A helix-borne tyrosine stands out at this site on the target, a DUF3791 domain-containing protein from Bacillota, where hydrophobic side chains lie alongside acidic and basic ones. The binder is a 113-residue nanobody. All structures and binding effects here are computed, not measured.

Target sequence: MSEQEELTFMQTRLIRLASEEWHMPVERVVELFRKADVFDYIETGYGIFHCEGDEAVLEDIAEFLERKGISVNA

Starting binder: DVQLQASGGGSVQAGGSLRLSCVASQNISEFRLMGWYRQVPGSQRERVALIGRRSTDYAGSVEGRFTISRDNAKNSIYLQMNNLKPEDSAVYYCRAISGRSYWGQGTQVTVSS

Predicted complex (target, then binder):
């Protein structure tokens, strides 16, 4: 499995988890991640994030969004 | 707004060591990703090392020789560079990521044969 495929799978898992945790339709999560540069954030930190577990990474993403003025309250 | 001040660059001979420091103007305990990048003229900045809450990540070319660390009490991250090689010569930049990227000014590292 290529590194690009591994990144894509991680991003997909995080979208699904975010949809569940934030009670947000998947298409809204995707739009939010795109507009707020979350996909780039995940890629930048991949070497760290793939070792930390998806729930911990999602908490980091929520804080990243909070710093942009976007609240996703669980 | 976050300001980052990098220092510790200089000239050394191959095999030598340097320690880079990056001091943040705000509490770094709230940054999930911080790290060091380097740039040779005419090239893009390349990742050298990242530090998260509990883990680190290194470029293959520096693994085993460089160590990134964090000191929350001093609002600082460091890059200990051992066994330096001429190909390590570059301008080194620190980066902090929290909603957006913040970059320090560069500090020049020059390693002579």
């Amino acid at each position: 499995m290529s590194e690009q495929e591994e990144l894509t799978f991680m991003q997909t898992r995080l979208i699904r988890l975010a949809s569940e945790e934030w009670h947000m339709p998947v298409e809204r999560v995707v739009e939010l991640f795109r507009k707020a540069d979350v996909f780039d954030y995940i890629e930048t930190g991949y070497g760290i994030f793939h070792c930390e577990g998806d729930e911990a990474v999602l908490e980091d993403i929520a804080e990243f969004l909070e710093r942009k003025g976007i609240s996703v309250n669980a | 707004d976050v300001q980052l001040q990098a220092s510790g660059g200089g000239s050394v001979q191959a095999g030598g060591s340097l320690r880079l420091s990056c001091v943040a103007s705000q509490n770094i305990s709230e940054f999930r990703l911080m790290g060091w990048y380097r740039q040779v003229p005419g090239s893009q900045r390349e990742r050298v090392a990242l530090i998260g809450r509990r883990s680190t990540d290194y470029a293959g070319s520096v693994e085993g020789r460089f160590t990134i660390s964090r000191d929350n009490a001093k609002n600082s991250i460091y890059l200990q560079m051992n066994n330096l090689k001429p190909e390590d010569s570059a301008v080194y930049y620190c980066r902090a990521i929290s909603g957006r990227s913040y970059w320090g000014q560069g500090t020049q590292v020059t390693v002579s044969s």

Numbering is sequential along each chain rather than by an antibody scheme. Initially, binder Leu33 rests against target Tyr41, Gly45, Ile48 and Phe49, and binder Ile97 also meets Tyr41. The binder's Glu30, Arg32 and Arg53 form salt bridges with the target. Each trial mutates the current lead, the best binder so far.

## Trial 1: Ser98

The variant with glycine in place of Ser98 probably binds the target about equally well. This CDR3 serine only grazes target Phe64 and Arg67. Glycine makes a backbone hydrogen bond to Arg67 without evident benefit, so the starting design remains the current lead.

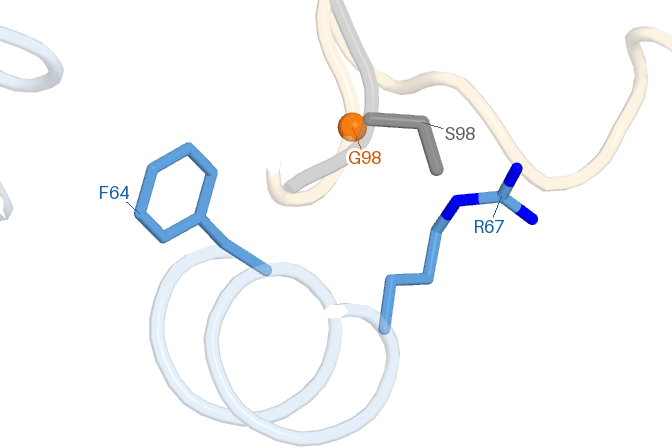
Glycine in place of Ser98 beside target Phe64 and Arg67, with the old side chain gray, the new residue orange and the target blue. Each close-up shows one of several predicted models, with close polar atoms joined by dashes; the discussion ignores those that don't recur across predictions.

## Trial 2: Leu33 and Leu50

The sequence containing tyrosine in place of Leu33 and valine in place of Leu50 is predicted to bind far more loosely. Both leucines contact the hydrophobic patch around target Ile48. The variant cannot be placed reliably, so disrupted packing is only a guess, and neither mutation can be blamed alone. Both leucines stay.

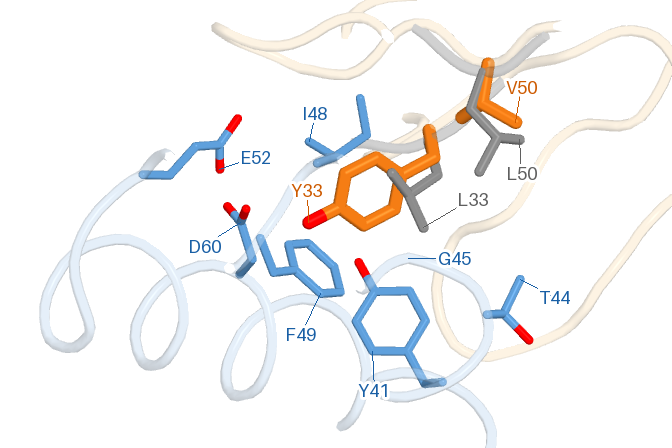
Tyrosine at 33 and valine at 50, overlaid on the earlier pose near target Tyr41, Ile48 and Phe49.

## Trial 3: Arg95

With leucine in place of Arg95, the binder keeps its predicted affinity. Arginine brushes target Thr44 and leucine finds no lasting contact, suggesting little is at stake. Arginine stays.

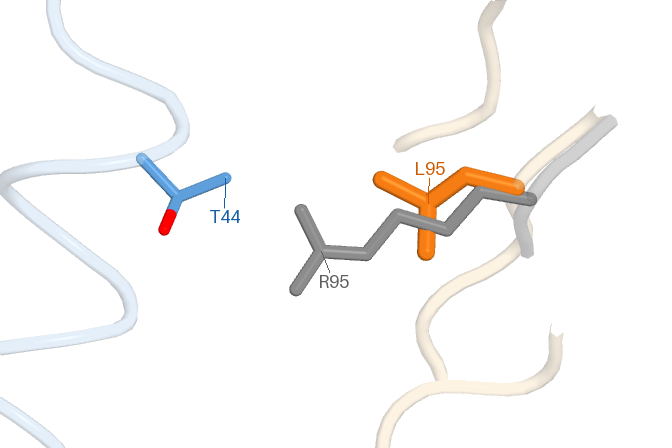
Leucine in place of Arg95, near target Thr44.

## Trial 4: Ile28 and Arg32

With valine in place of Ile28 and leucine in place of Arg32, the binder is expected to bind more strongly. In CDR1, position 32 trades salt bridges with target Asp60 and Glu63 for packing against Tyr41, Glu63 and Phe64. Position 28 has no stable target contact either way.

Binder Glu30 also loses its bridge to target Arg67, and binder Leu33 leaves target Gly45. Covering the aromatic rings plausibly outweighs these losses, though neither mutation is tested alone. Both enter the current lead.

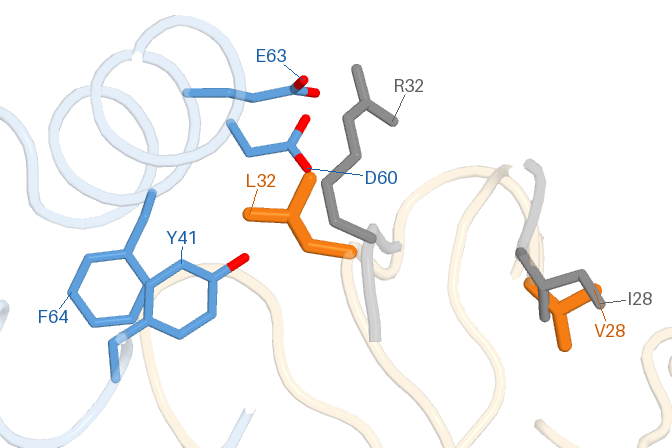
Leucine at 32 and valine at 28, with target Tyr41, Asp60, Glu63 and Phe64.

## Trial 5: Ser98

Glycine in place of Ser98 yields a binder modelled to grip just as firmly as the current lead. Serine now hydrogen-bonds to target Arg67, which glycine merely skims. New contacts may compensate: binder Leu32 meets Arg67, and binder Arg54 pairs with target Asp60. Serine is retained.

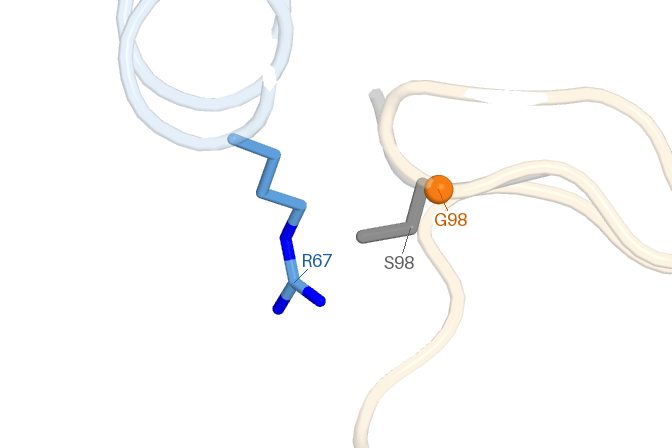
Glycine in place of Ser98, beside target Arg67.

## Trial 6: Leu50 and Arg53

With threonine in place of Leu50 and serine in place of Arg53, the computed bond with the target is far weaker. Threonine preserves the contact with target Ile48, but serine loses arginine's salt bridges to target Asp60 and Glu63. Lost charge pairing is a likely cause, although the smaller, more polar threonine may contribute. Neither is kept.

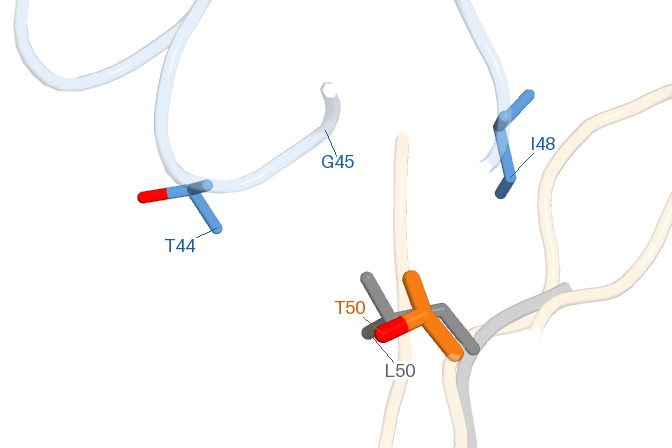
Threonine in place of Leu50, with target Thr44, Gly45 and Ile48.

## Trial 7: Leu32

The variant with valine in place of Leu32 probably binds about as well. Packing shifts from target Tyr41, Glu63 and Phe64 to Phe49 and Asp60, while binder Glu30 regains its bridge to target Arg67. Either aliphatic residue seems acceptable, and leucine stays.

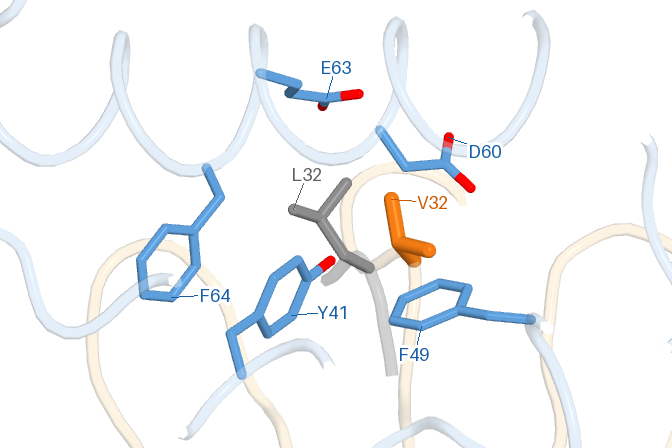
Valine in place of Leu32, among target Tyr41, Phe49, Asp60, Glu63 and Phe64.

## Trial 8: Gly99

The sequence containing leucine in place of Gly99 is predicted to bind more loosely. A backbone hydrogen bond to target Lys68 gives way to packing on that lysine, and added contacts from binder Leu32 and Arg54 do not rescue the variant. The loop may need glycine's small size or backbone freedom. Glycine remains.

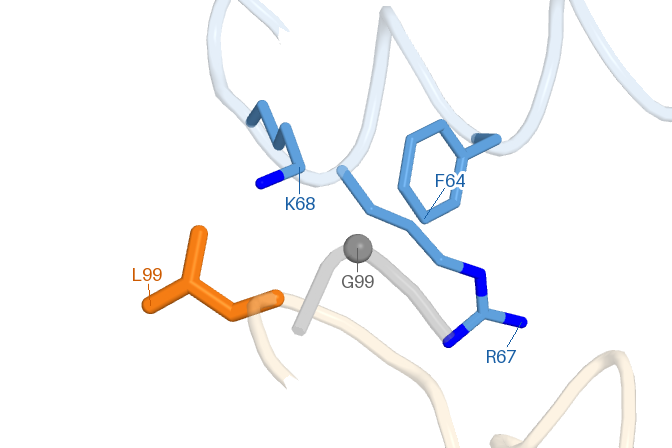
Leucine in place of Gly99, near target Phe64, Arg67 and Lys68.

## Trial 9: Leu50

With tyrosine in place of Leu50, the binder loses predicted affinity. The ring reaches target Thr44 as well as Ile48, so the contacts alone do not explain the loss. Perhaps it fits this space less comfortably than leucine, which stays.

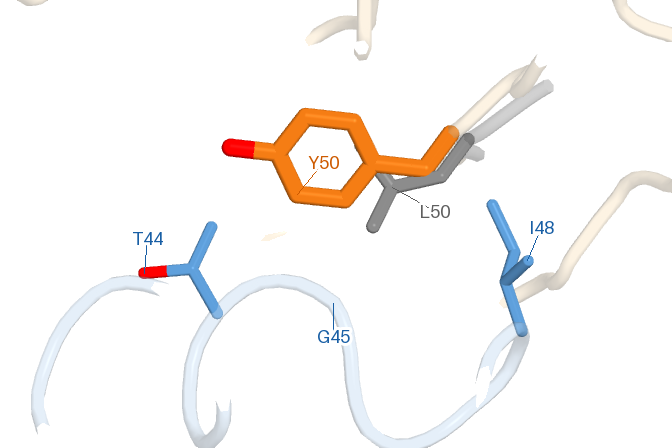
Tyrosine in place of Leu50, with target Thr44, Gly45 and Ile48.

## Trial 10: Asp57

With serine in place of Asp57, the binder is expected to bind as strongly as before. Aspartate lies against target Gly47, and serine against both Gly47 and Ile48. The negative charge appears dispensable, but the current lead is unchanged.

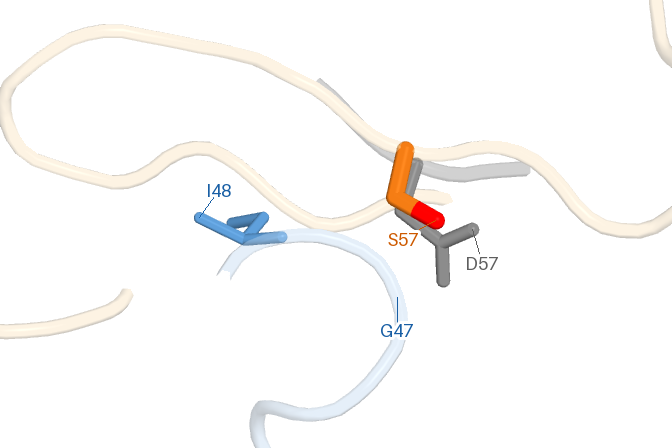
Serine in place of Asp57, beside target Gly47 and Ile48.

## Trial 11: Ser55

Tyrosine in place of Ser55 yields a binder modelled to grip just as firmly. Serine's glancing contacts with target Ile48 and Glu52 give way to packing against Cys51 and Glu52. The closer contact brings no apparent advantage and is not carried forward.

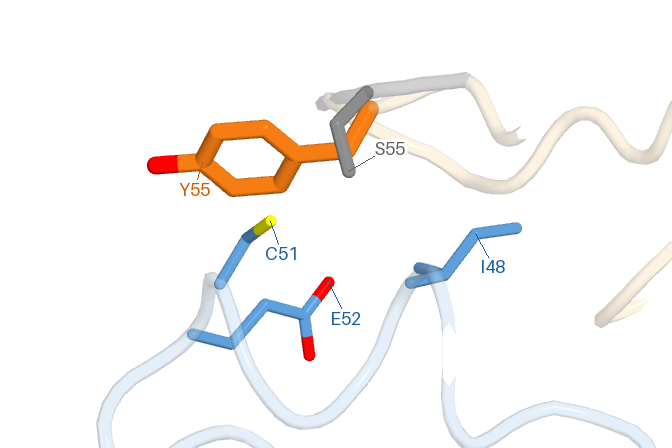
Tyrosine in place of Ser55, near target Ile48, Cys51 and Glu52.

## Trial 12: Arg95

With leucine in place of Arg95, computed binding is as strong as in the current lead. Both residues just reach target Thr44. Binder Arg54 gains a bridge to target Asp60, possibly offset by binder Arg53 approaching the like-charged target Arg67. The mutation is set aside.

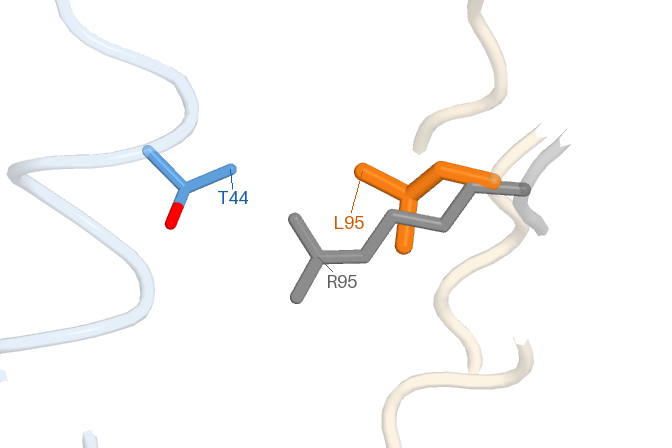
Leucine in place of Arg95, beside target Thr44.

## Trial 13: Arg95

The variant with tyrosine in place of Arg95 probably binds about equally well. Tyrosine sits more fully against target Thr44, while binder Arg53 again nears target Arg67. Position 95 seems to tolerate quite different chemistries, and arginine stays.

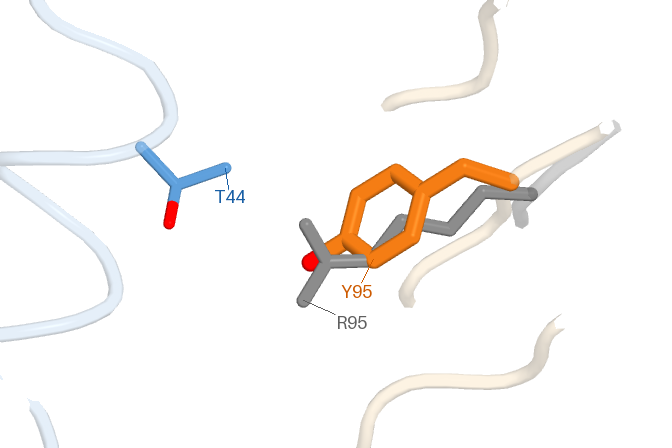
Tyrosine in place of Arg95, beside target Thr44.

## Trial 14: Ser55 and Asp57

The sequence containing glycine in place of Ser55 and leucine in place of Asp57 is predicted to bind more loosely. Position 55 still skims target Ile48 and Glu52, and position 57 adds target Ile48 to its Gly47 contact. Binder Arg54 newly engages target Glu52 and Asp60. These contacts leave the loss unexplained, and the pair is dropped.

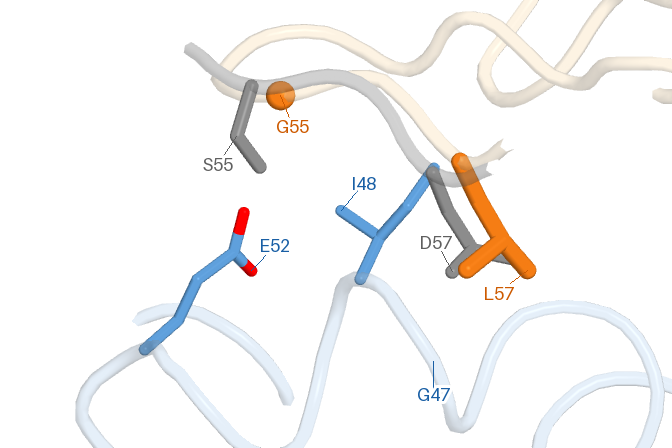
Glycine at 55 and leucine at 57, with target Gly47, Ile48 and Glu52.

## Trial 15: Ser55

With glycine in place of Ser55 alone, the binder gains predicted affinity. Glycine itself only brushes target Ile48, but neighbouring binder Arg54 settles against target Glu52 and bridges to Asp60. A more flexible CDR2 may help the arginine reach these acids. Glycine joins the current lead.

This variant differs from the previous one only at position 57, which implicates leucine there, perhaps because it is bulkier and less polar than aspartate or serine.

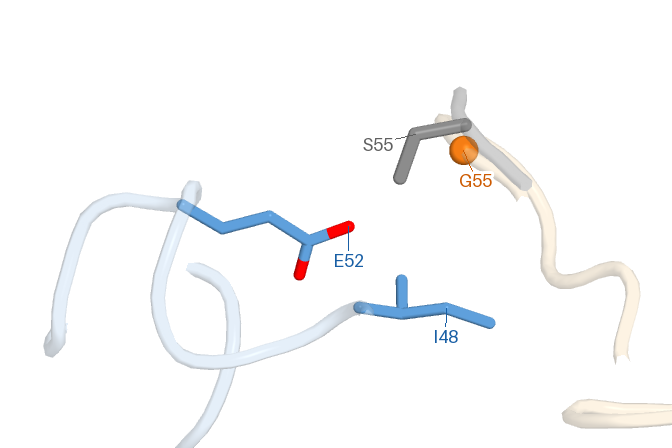
Glycine in place of Ser55, near target Ile48 and Glu52.

## Trial 16: Arg100

With asparagine in place of Arg100, the binder is expected to bind more strongly. A faint contact with target Phe64 becomes one with Lys68, and binder Gly99 loses its hydrogen bond to that lysine. The contacts offer no clear reason, but removing a positive charge near target Arg67 and Lys68 may ease repulsion. Asparagine is carried forward.

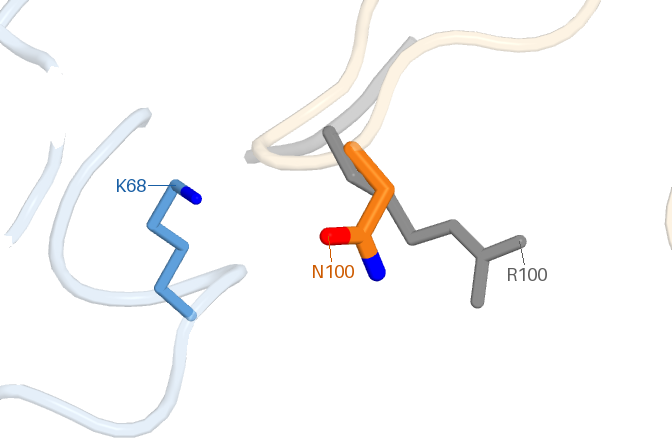
Asparagine in place of Arg100, beside target Lys68.

## Trial 17: Met34

Glutamine in place of Met34 leaves the modelled grip just as firm. Neither residue makes sustained contact with the target, which fits the indifference. Methionine stays.

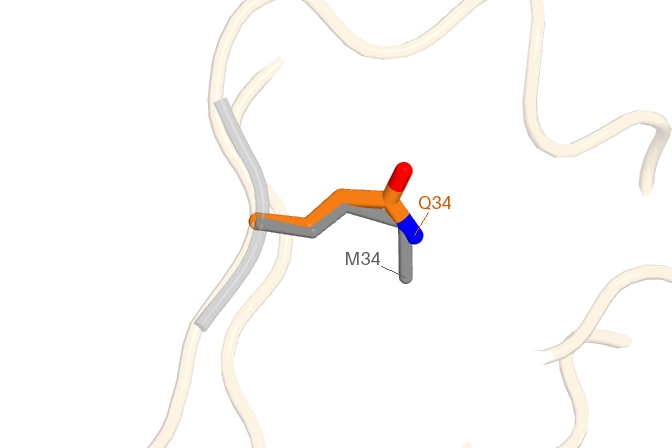
Glutamine in place of Met34, with no target residue close enough to draw.

## Trial 18: Leu33

With isoleucine in place of Leu33, computed binding is as strong as in the current lead. Isoleucine keeps target Tyr41 but gives up Phe49, while binder Gly99 recovers its hydrogen bond to target Lys68. Similar size and hydrophobicity may suffice here. Leucine is retained.

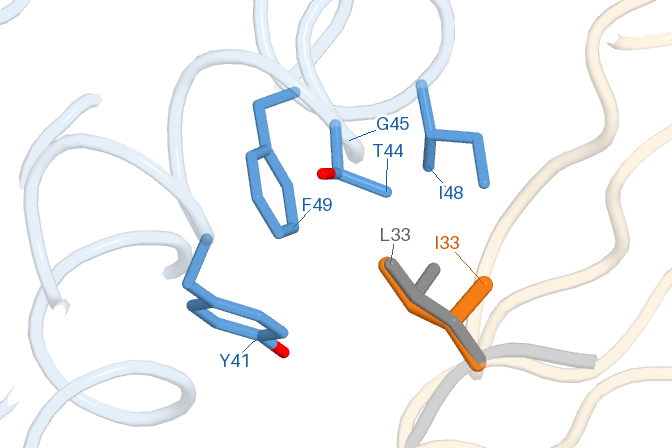
Isoleucine in place of Leu33, among target Tyr41, Ile48 and Phe49.

## The final design

The best design comes from trial 16 and is predicted to bind far better than the start, with a confidently modelled interface. It carries valine in place of Ile28, leucine in place of Arg32, glycine in place of Ser55 and asparagine in place of Arg100.

Final binder: DVQLQASGGGSVQAGGSLRLSCVASQNVSEFLLMGWYRQVPGSQRERVALIGRRGTDYAGSVEGRFTISRDNAKNSIYLQMNNLKPEDSAVYYCRAISGNSYWGQGTQVTVSS

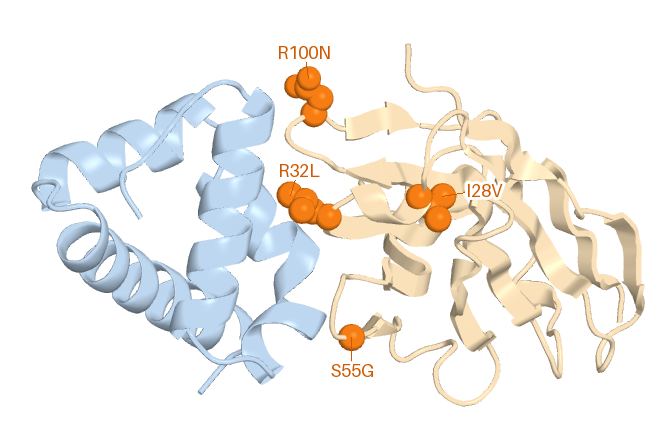
The final complex, with the target pale blue, the binder pale orange and side chains that differ from the start as orange spheres.

## What this target wants

The predictions favor aliphatic side chains over the target's aromatic Tyr41, Phe49 and Phe64. Binder Leu32, Leu33 and the untested Ile97 supply them, with valine tolerated at 32 and isoleucine at 33. At binder position 50, now against target Thr44, every variant lacking leucine fares worse.

Around this core, they favor complementary charge. Binder Arg53 pairs with target Glu63, and binder Arg54 with target Glu52 and Asp60, apparently helped by glycine at 55. Near the target's basic Arg67 and Lys68, the binder does better with neutral asparagine than arginine at 100.

The binder changes to avoid are tyrosine at 50, leucine at 57 or 99 and, on evidence from paired mutations only, tyrosine at 33 or loss of Arg53. Extra contact alone is a poor guide, since tyrosine at 55 or 95 adds packing without improving predicted binding.